# Antibody mutations against the B5 domain of a phenylalanine–tRNA ligase

The target is the B5 domain of the phenylalanine–tRNA ligase beta subunit from Mycoplasma mycoides subsp. mycoides SC.

Target sequence: KNKQSLEIKLNEINDLLGTNLTIKQIKSLFKHLDFKITNKDDLLDFQIDQNRIDITSKNDLCEEVARLYSYDKIDE

Starting antibody Fv, numbered sequentially along each chain: VH: QVQLQQSGPEDVKPGASVKISCKASGYSITTSGLIYNWVKQSPGKGLEWLAHIWPSGMTRYNPSLKSRATLTVDKSSSTVYLELRSLTSEDSSVYYCARSDIKKTGFALDYWGQGTTVTVSS VL: DIVMTQTPSSLPVSLGDQASISCRSSQSLLASNGKNYLEWYLQKPGQSPKLLIYKASNRFSGVPDRFSGSGSGTDFTLKISRVEAEDLGIYYCFQDTQYPFTFGAGTKLELK

Structure prediction before any mutation:
């Protein structure tokens, strides 16, 4: 059972995606998912959905953000 | 025009390593949101997704590779590499590089290289 | 791993026919955001695969409108309204919902 929490800075996400997303926008990407996102300044803390045993590192989390971001850009 | 040009065919012996290149042209390989994938096609068989790499160097591998593969990016030459180690006859296949554009089509494989034939003969 | 099952394995047609190819997944491809991460590729003889359809129903740039994708969850269909000679080859479905990403075994579209 995965009860992991992962920290990541806003610029780590934006550097990967080549974007200028705000923390509000990142939280919005996850609004329908069982992730809890809190922040202090630009440091985000993600409480990972317990069923997502595949997300165990920053890299895994970044790929999830990328997936959700790409989906929003290609909405019907 | 987006193009992916792969290195030529490889004839190697069991136990050897091979390093296949995939050179991007028509755009910067470091464009954010682009992901480079490798796909294997065995003779007379289907396709198997092997791995992908982001321009940052971040990677993900299919467990079927059993840690025998390494992907790298050389930004100065706009080239992505697949190194396969400890080759057996089961590795004899055509290997494709393929691109994903996370900002447009997601993880779909939108443009493919021409393929590189690897033959492992005992 | 998600297993992708394509039917039929071979589909003989005459030019101008409508063709329909099925792809079923062992697990739902419907993401929590309501979208299906399924693609269709065509590999013509002697060529690399080419992307036709992404996210179940979106035609990739340059793909003729005689190609359409549909389906959700575990059942997906690719239709070709009027088969042309350039459409002959092997069609693969592909899921990118869950690692490792996986392909179906292919459906060969060939002349009778």
């Amino acid at each position: 059972k995965n009860k992991q929490s992962l920290e990541i800075k806003l610029n780590e996400i934006n550097d990967l995606l080549g974007t200028n997303l705000t923390i509000k926008q990142i939280k919005s990407l996850f609004k329908h998912l069982d992730f809890k996102i809190t922040n202090k300044d630009d440091l985000l803390d993600f409480q990972i959905d317990q069923n997502r045993i595949d997300i165990t590192s920053k890299n895994d989390l970044c790929e999830e953000v990328a997936r959700l971001y790409s989906y929003d850009k290609i909405d019907e | 025009q987006v193009q992916l040009q792969q290195s030529g065919p490889e004839d190697v012996k069991p136990g050897a390593s091979v390093k296949i290149s995939c050179k991007a042209s028509g755009y910067s390989i470091t464009t954010s949101g682009l992901i480079y994938n490798w796909v294997k096609q065995s003779p007379g068989k289907g396709l198997e997704w092997l791995a992908h790499i982001w321009p940052s160097g971040m990677t993900r591998y299919n467990p079927s590779l059993k840690s025998r593969a390494t992907l790298t990016v050389d930004k100065s030459s706009s080239t992505v590499y697949l190194e396969l180690r400890s080759l057996t006859s089961e590795d004899s296949s055509v290997y494709y590089c393929a691109r994903s554009d996370i900002k447009k089509t997601g993880f779909a494989l939108d443009y493919w290289g021409q393929g590189t034939t690897v033959t492992v003969s005992s | 791993d998600i297993v992708m099952t394509q039917t039929p394995s071979s589909l003989p047609v005459s030019l101008g026919d409508q063709a329909s190819i099925s792809c079923r997944s062992s697990q739902s491809l419907l993401a929590s955001n309501g979208k299906n991460y399924l693609e269709w590729y065509l590999q013509k003889p002697g060529q690399s695969p080419k992307l036709l359809i992404y996210k179940a129903s979106n035609r990739f740039s340059g793909v003729p409108d005689r190609f359409s994708g549909s389906g959700s969850g575990t059942d997906f269909t690719l239709k070709i309204s009027r088969v042309e000679a350039e459409d002959l080859g092997i069609y693969y479905c592909f899921q990118d919902t869950q690692y490792p990403f996986t392909f179906g075994a292919g459906t060969k579209l060939e002349l009778k």

Every structure here, and every gain, loss or lack of change in binding, comes from computation rather than measurement.

## The light-chain loop near target Arg67

What happens when light-chain F101R places an arginine in CDR-L3? The candidate is a better predicted binder and becomes the working design. The old phenylalanine only grazes target Arg67, and the arginine makes no lasting contact, so the site itself does not explain the gain. Elsewhere, heavy-chain Ser32 and Ser56 acquire hydrogen bonds to the backbone of target Gly18 and Leu16, respectively, and Ser56 takes over from heavy-chain Trp54 in packing against Leu16. The benefit may therefore be indirect.

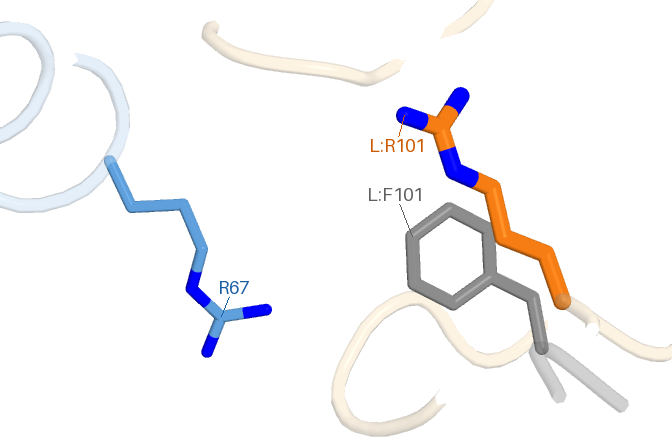
Light-chain F101R is shown near target Arg67, with the old side chain in gray, the new one in orange and target residues in blue. Each close-up shows one of several predicted models, with close polar atoms joined by dashes; the text counts only contacts that most of the models share.

## The heavy-chain loop facing target Gly18

Does heavy-chain S32D, which adds a negative charge to CDR-H1, help? Predicted binding is weaker, and the serine stays. Aspartate rests against target Gly18 but loses the serine's backbone hydrogen bond, and heavy-chain Ser56 lets go of target Leu16. A carboxylate cannot donate a hydrogen bond as a hydroxyl can, and it may also be too large here.

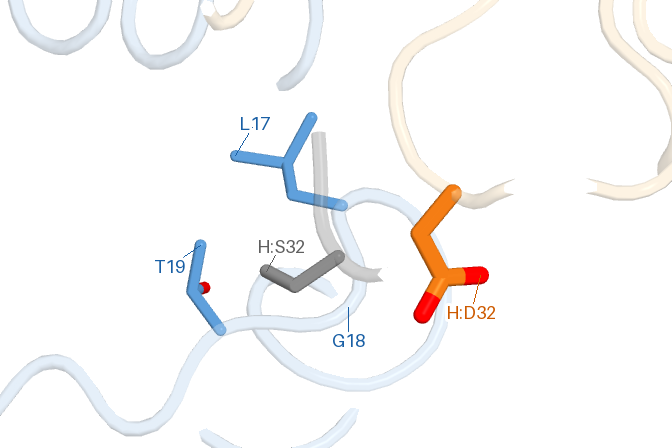
Heavy-chain S32D is shown with target Leu17, Gly18 and Thr19.

How does the same loop take heavy-chain S32G together with L34N? The pair is predicted to be tolerated, with no clear gain, so the working design is unchanged. Glycine gives up the bond to target Gly18 and only brushes the stretch from Asp15 to Gly18, while position 34 has no steady contact before or after. Heavy-chain Gly33 now hydrogen-bonds, backbone to backbone, with target Leu16 and Leu17. This may offset the bonds lost by heavy-chain positions 32 and 56.

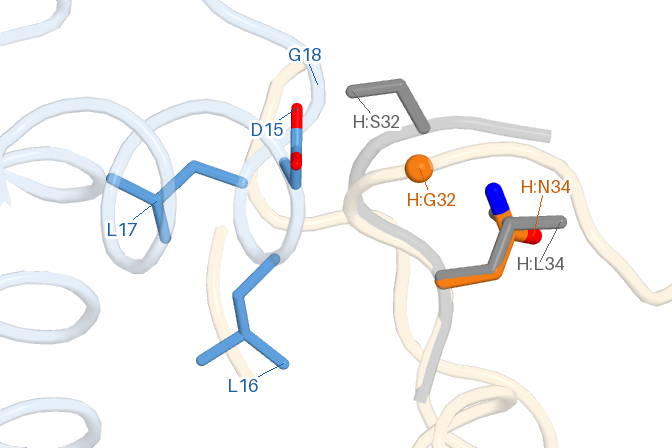
Heavy-chain S32G and L34N are shown with target Asp15 to Gly18, the old binder laid onto the new pose.

And what of a bulky ring, as in heavy-chain S32W? This mutation is predicted to be damaging and is dropped. Tryptophan bonds to the backbone of target Leu17 instead of Gly18, the antibody shifts, and heavy-chain Ser56 again loses target Leu16. A new salt bridge between heavy-chain Arg60 and target Asp54 does not rescue the candidate. Taken together, the variants suggest that position 32 suits a small residue.

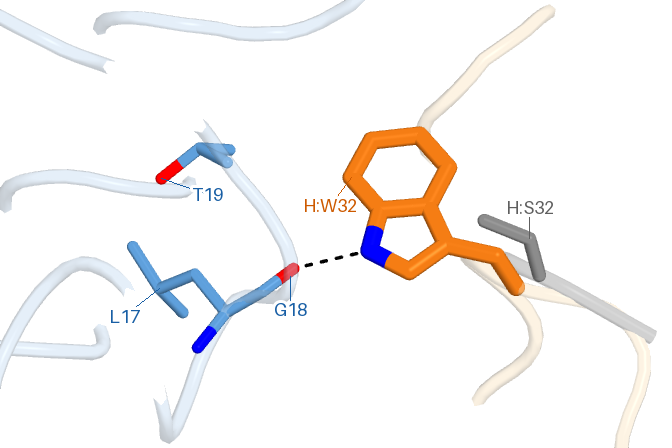
Heavy-chain S32W is shown with target Leu17, Gly18 and Thr19, the old binder laid onto the new pose.

## Contacts along the target helix and beside Leu16

What comes of pairing heavy-chain K104V in CDR-H3 with light-chain D96N in CDR-L3? The result is a poorer predicted binder, and neither mutation is kept. Valine loses the lysine's faint contact with target Ile74, while asparagine preserves the aspartate's backbone hydrogen bond to target Arg67. Heavy-chain Ile102 and Lys103 both come away from target Tyr69. That loss may matter, although it cannot be assigned to either mutation.

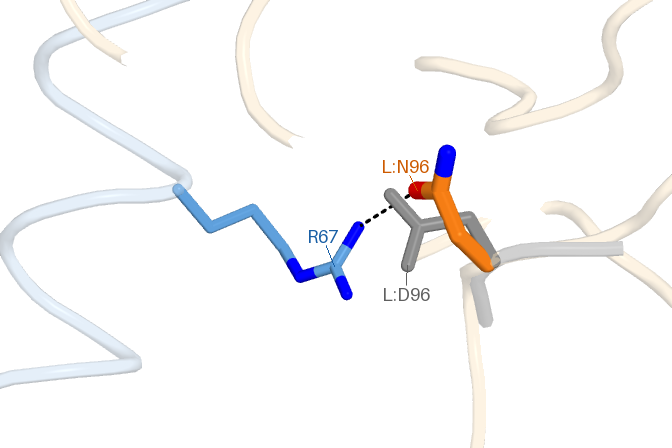
Light-chain D96N is shown beside target Arg67.

Can heavy-chain I102L swap one isomer for another in CDR-H3? It weakens predicted binding, so isoleucine remains. Isoleucine lies against target Ala66, Tyr69 and Ser70, whereas leucine meets Tyr71 in a shifted pose. Heavy-chain Lys103 also loses target Tyr69, and heavy-chain Phe107 loses target Ala66. Leucine is similarly hydrophobic but branches farther from the backbone, which suggests that shape matters here.

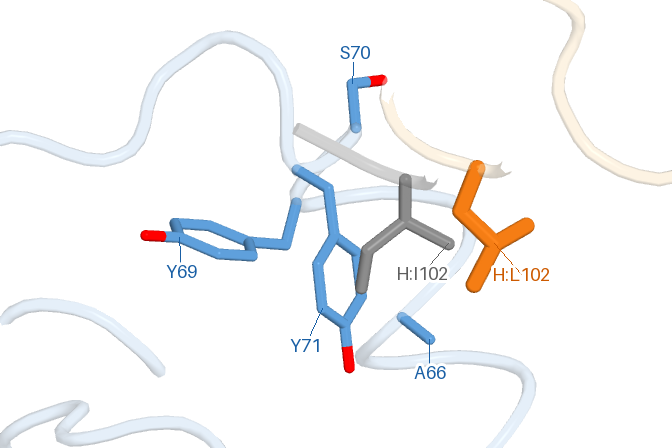
Heavy-chain I102L is shown with target Ala66, Tyr69, Ser70 and Tyr71.

How does a candidate fare with heavy-chain S56G in CDR-H2, heavy-chain K103Y in CDR-H3 and light-chain Y37R in CDR-L1? Predicted binding is far weaker, and all three are discarded. In the working design, Ser56 bonds to the backbone of target Leu16, Lys103 leans on target Tyr69, and Tyr37 lies against target Arg67 and Tyr71. The candidate has no reliable modelled pose, so its contacts cannot be read. Losing a hydroxyl or bringing a positive charge near Arg67 could each hurt, but no single cause is established.

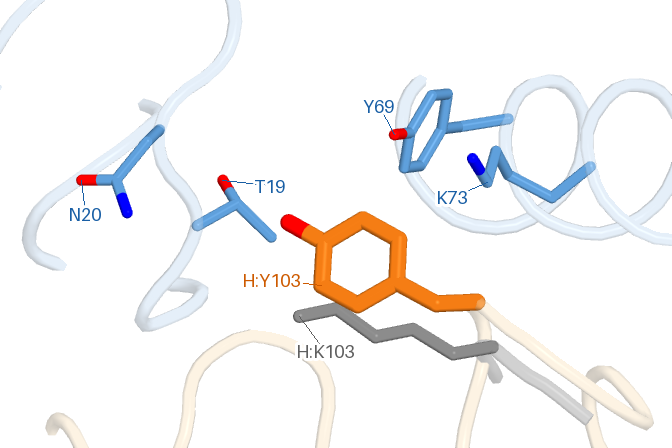
Heavy-chain K103Y is shown with target Thr19, Asn20, Tyr69 and Lys73.

What if heavy-chain S56L is combined with light-chain K55E in CDR-L2? This is a much poorer predicted binder, and the working design stands. Leucine cannot make the serine's hydrogen bond to target Leu16 and only skims Asp15. Glutamate reverses the lysine's charge and loses its packing against target Tyr71. The pose moves, separating heavy-chain Ile102 from target Tyr69 and heavy-chain Phe107 from target Ala66. Disturbing both ends of the interface at once may explain the large drop.

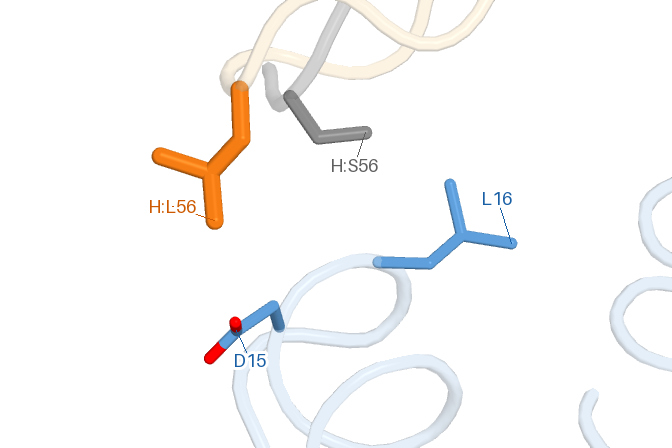
Heavy-chain S56L is shown near target Asp15 and Leu16.

## The rim and center of the binding site

Is there room for heavy-chain G33T in CDR-H1 along with light-chain Y54Q in the framework? Together they are predicted to be damaging and are not retained. Threonine loses the glycine's light touch on target Leu17 and Gly18, while glutamine, like tyrosine, only grazes target Ile74. The antibody shifts, and heavy-chain Ser32 and Ser56 lose their bonds to the target backbone. A branched side chain might restrict a loop that needs glycine's flexibility, though the light-chain mutation could also contribute.

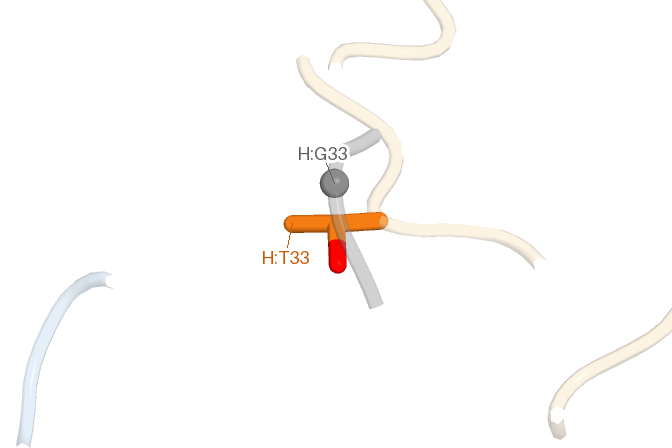
Heavy-chain G33T is shown with the old binder laid onto the new pose and no target residue close enough to be drawn.

Does heavy-chain K104V behave differently alongside light-chain T97Y in CDR-L3? Predicted binding is again weaker, and the pair is set aside. Before and after, heavy-chain position 104 makes only marginal contact with target Ile74, as does light-chain position 97 with target Arg67. However, light-chain Asp96 loses its backbone hydrogen bond to Arg67. The larger ring may disturb its neighbor, but valine is present in both weaker candidates and cannot be excluded.

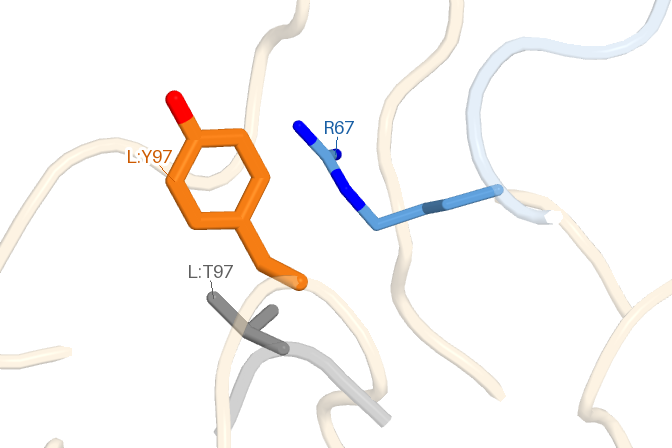
Light-chain T97Y is shown near target Arg67.

Would heavy-chain I102T, which keeps isoleucine's branch point, serve in CDR-H3? It gives a poorer predicted binder, so Ile102 stays. The shorter, more polar threonine scarcely reaches target Ala66 and Ser70 and loses Tyr69, while heavy-chain Met58 loses target Cys62. Read alongside the leucine result, this suggests that the site needs both isoleucine's shape and its nonpolar bulk.

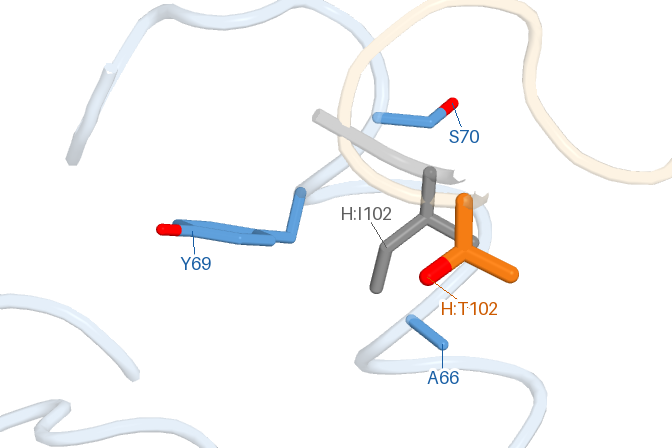
Heavy-chain I102T is shown with target Ala66, Tyr69 and Ser70.

What follows from heavy-chain K104R and F107D in CDR-H3, plus light-chain K55I? The set is predicted to be severely damaging and is dropped. Beforehand, Lys104 brushes target Ile74, Phe107 covers target Ala66 and Arg67, and Lys55 rests on target Tyr71. Afterward, no dependable pose emerges. Replacing a central aromatic ring with a small charged group is a plausible cause, although that mutation is never tested alone.

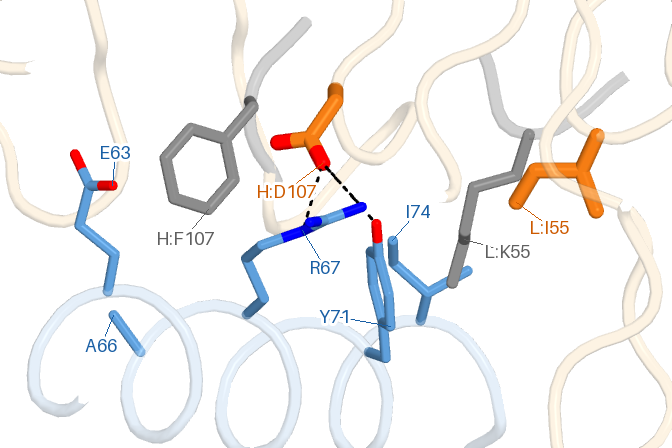
Heavy-chain F107D and light-chain K55I are shown with target Glu63, Ala66, Arg67, Tyr71 and Ile74.

## The surface from target Glu64 to Ile74

How does heavy-chain S32G do with light-chain N33Y in CDR-L1 and light-chain T97V? Predicted binding is stronger, and all three enter the working design. Where asparagine touches target Tyr71, tyrosine packs against target Glu64, Arg67 and Leu68 and hydrogen-bonds to Glu64. Valine loses the threonine's slight contact with Arg67. Glycine again gives up the bond to target Gly18, as heavy-chain Gly33 bonds to the backbone of target Leu16 and heavy-chain Ser56 releases it. The tyrosine's broad ring and polar tip offer an appealing explanation, but the gain belongs to the combination.

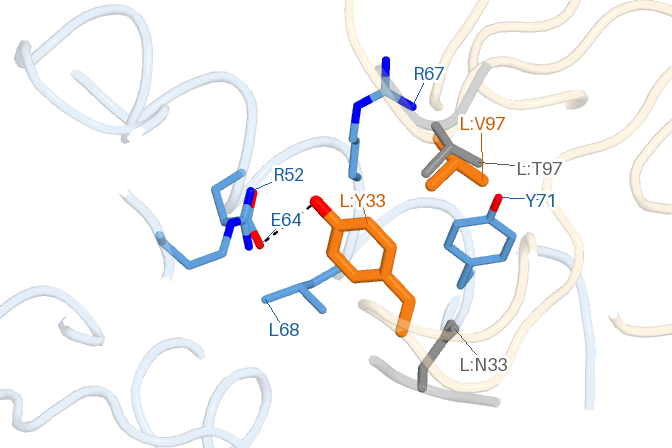
Light-chain N33Y and T97V are shown with target Arg52, Glu64, Arg67, Leu68 and Tyr71.

Does light-chain D96E, with the same charge on a longer side chain, make a difference? The candidate is a poorer predicted binder, and aspartate is retained. In the working design, Asp96 now holds target Arg67 through both a backbone hydrogen bond and a salt bridge. Glutamate makes neither, and light-chain Tyr99 loses its own hydrogen bond to Arg67. The extra methylene probably misplaces the carboxylate, so charge alone seems insufficient.

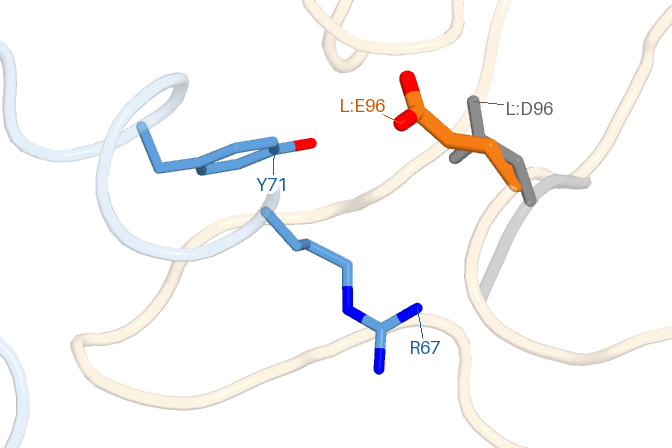
Light-chain D96E is shown with target Arg67 and Tyr71.

What about heavy-chain K104F with light-chain A56V in CDR-L2? The pair is predicted to be advantageous and is carried forward. Phenylalanine, like lysine, only skims target Ile74, and neither alanine nor valine has a steady target contact. Farther away, heavy-chain Ser56 regains its hydrogen bond and packing with target Leu16, while heavy-chain Gly33 loses its bond there and heavy-chain Trp54 moves from Leu16 to Leu17. Direct contacts do not explain the improvement, and neither mutation can be credited alone.

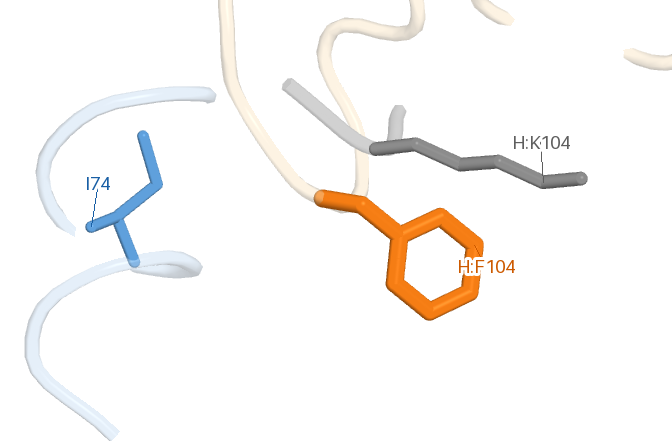
Heavy-chain K104F is shown near target Ile74.

## What the target favors

The best design carries heavy-chain S32G and K104F with light-chain N33Y, A56V, T97V and F101R. It is a much better predicted binder than the starting antibody, although confidence in its modelled interface is only moderate.

Final sequence: VH: QVQLQQSGPEDVKPGASVKISCKASGYSITTGGLIYNWVKQSPGKGLEWLAHIWPSGMTRYNPSLKSRATLTVDKSSSTVYLELRSLTSEDSSVYYCARSDIKFTGFALDYWGQGTTVTVSS VL: DIVMTQTPSSLPVSLGDQASISCRSSQSLLASYGKNYLEWYLQKPGQSPKLLIYKVSNRFSGVPDRFSGSGSGTDFTLKISRVEAEDLGIYYCFQDVQYPRTFGAGTKLELK

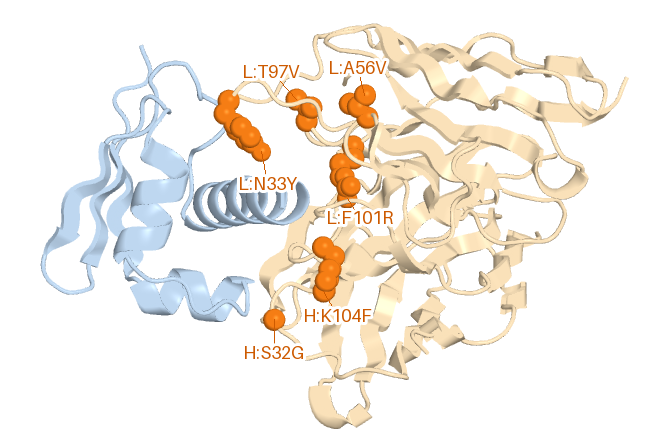
The final complex is shown with the target in pale blue, the binder in pale orange and side chains that differ from the start as orange spheres.

The predictions favor polar partners for the target's charged helix residues. Target Glu63 takes hydrogen bonds from heavy-chain His52 and Trp54 and light-chain Tyr99, while heavy-chain Arg60 forms salt bridges with it and target Asp60. Target Arg67 pairs with the short acid of light-chain Asp96 and hydrogen-bonds with light-chain Tyr37 and Tyr99.

Around these, the models favor closely fitted packing. Heavy-chain Ile102 and Phe107 cover target Ala66, and Ile102 and Lys103 meet target Tyr69. Light-chain Tyr33 lies against target Leu33 and Leu68, while light-chain Lys35, Tyr37 and Lys55 surround target Tyr71. Near target Leu16 to Gly18, small residues at heavy-chain positions 32, 33 and 56 appear to allow hydrogen bonds to the target backbone.

The predictions argue against aspartate or tryptophan at heavy-chain position 32, leucine or threonine at heavy-chain position 102, and glutamate at light-chain position 96. They also discourage replacing several established contact residues at once, since every such candidate is predicted to bind far more weakly.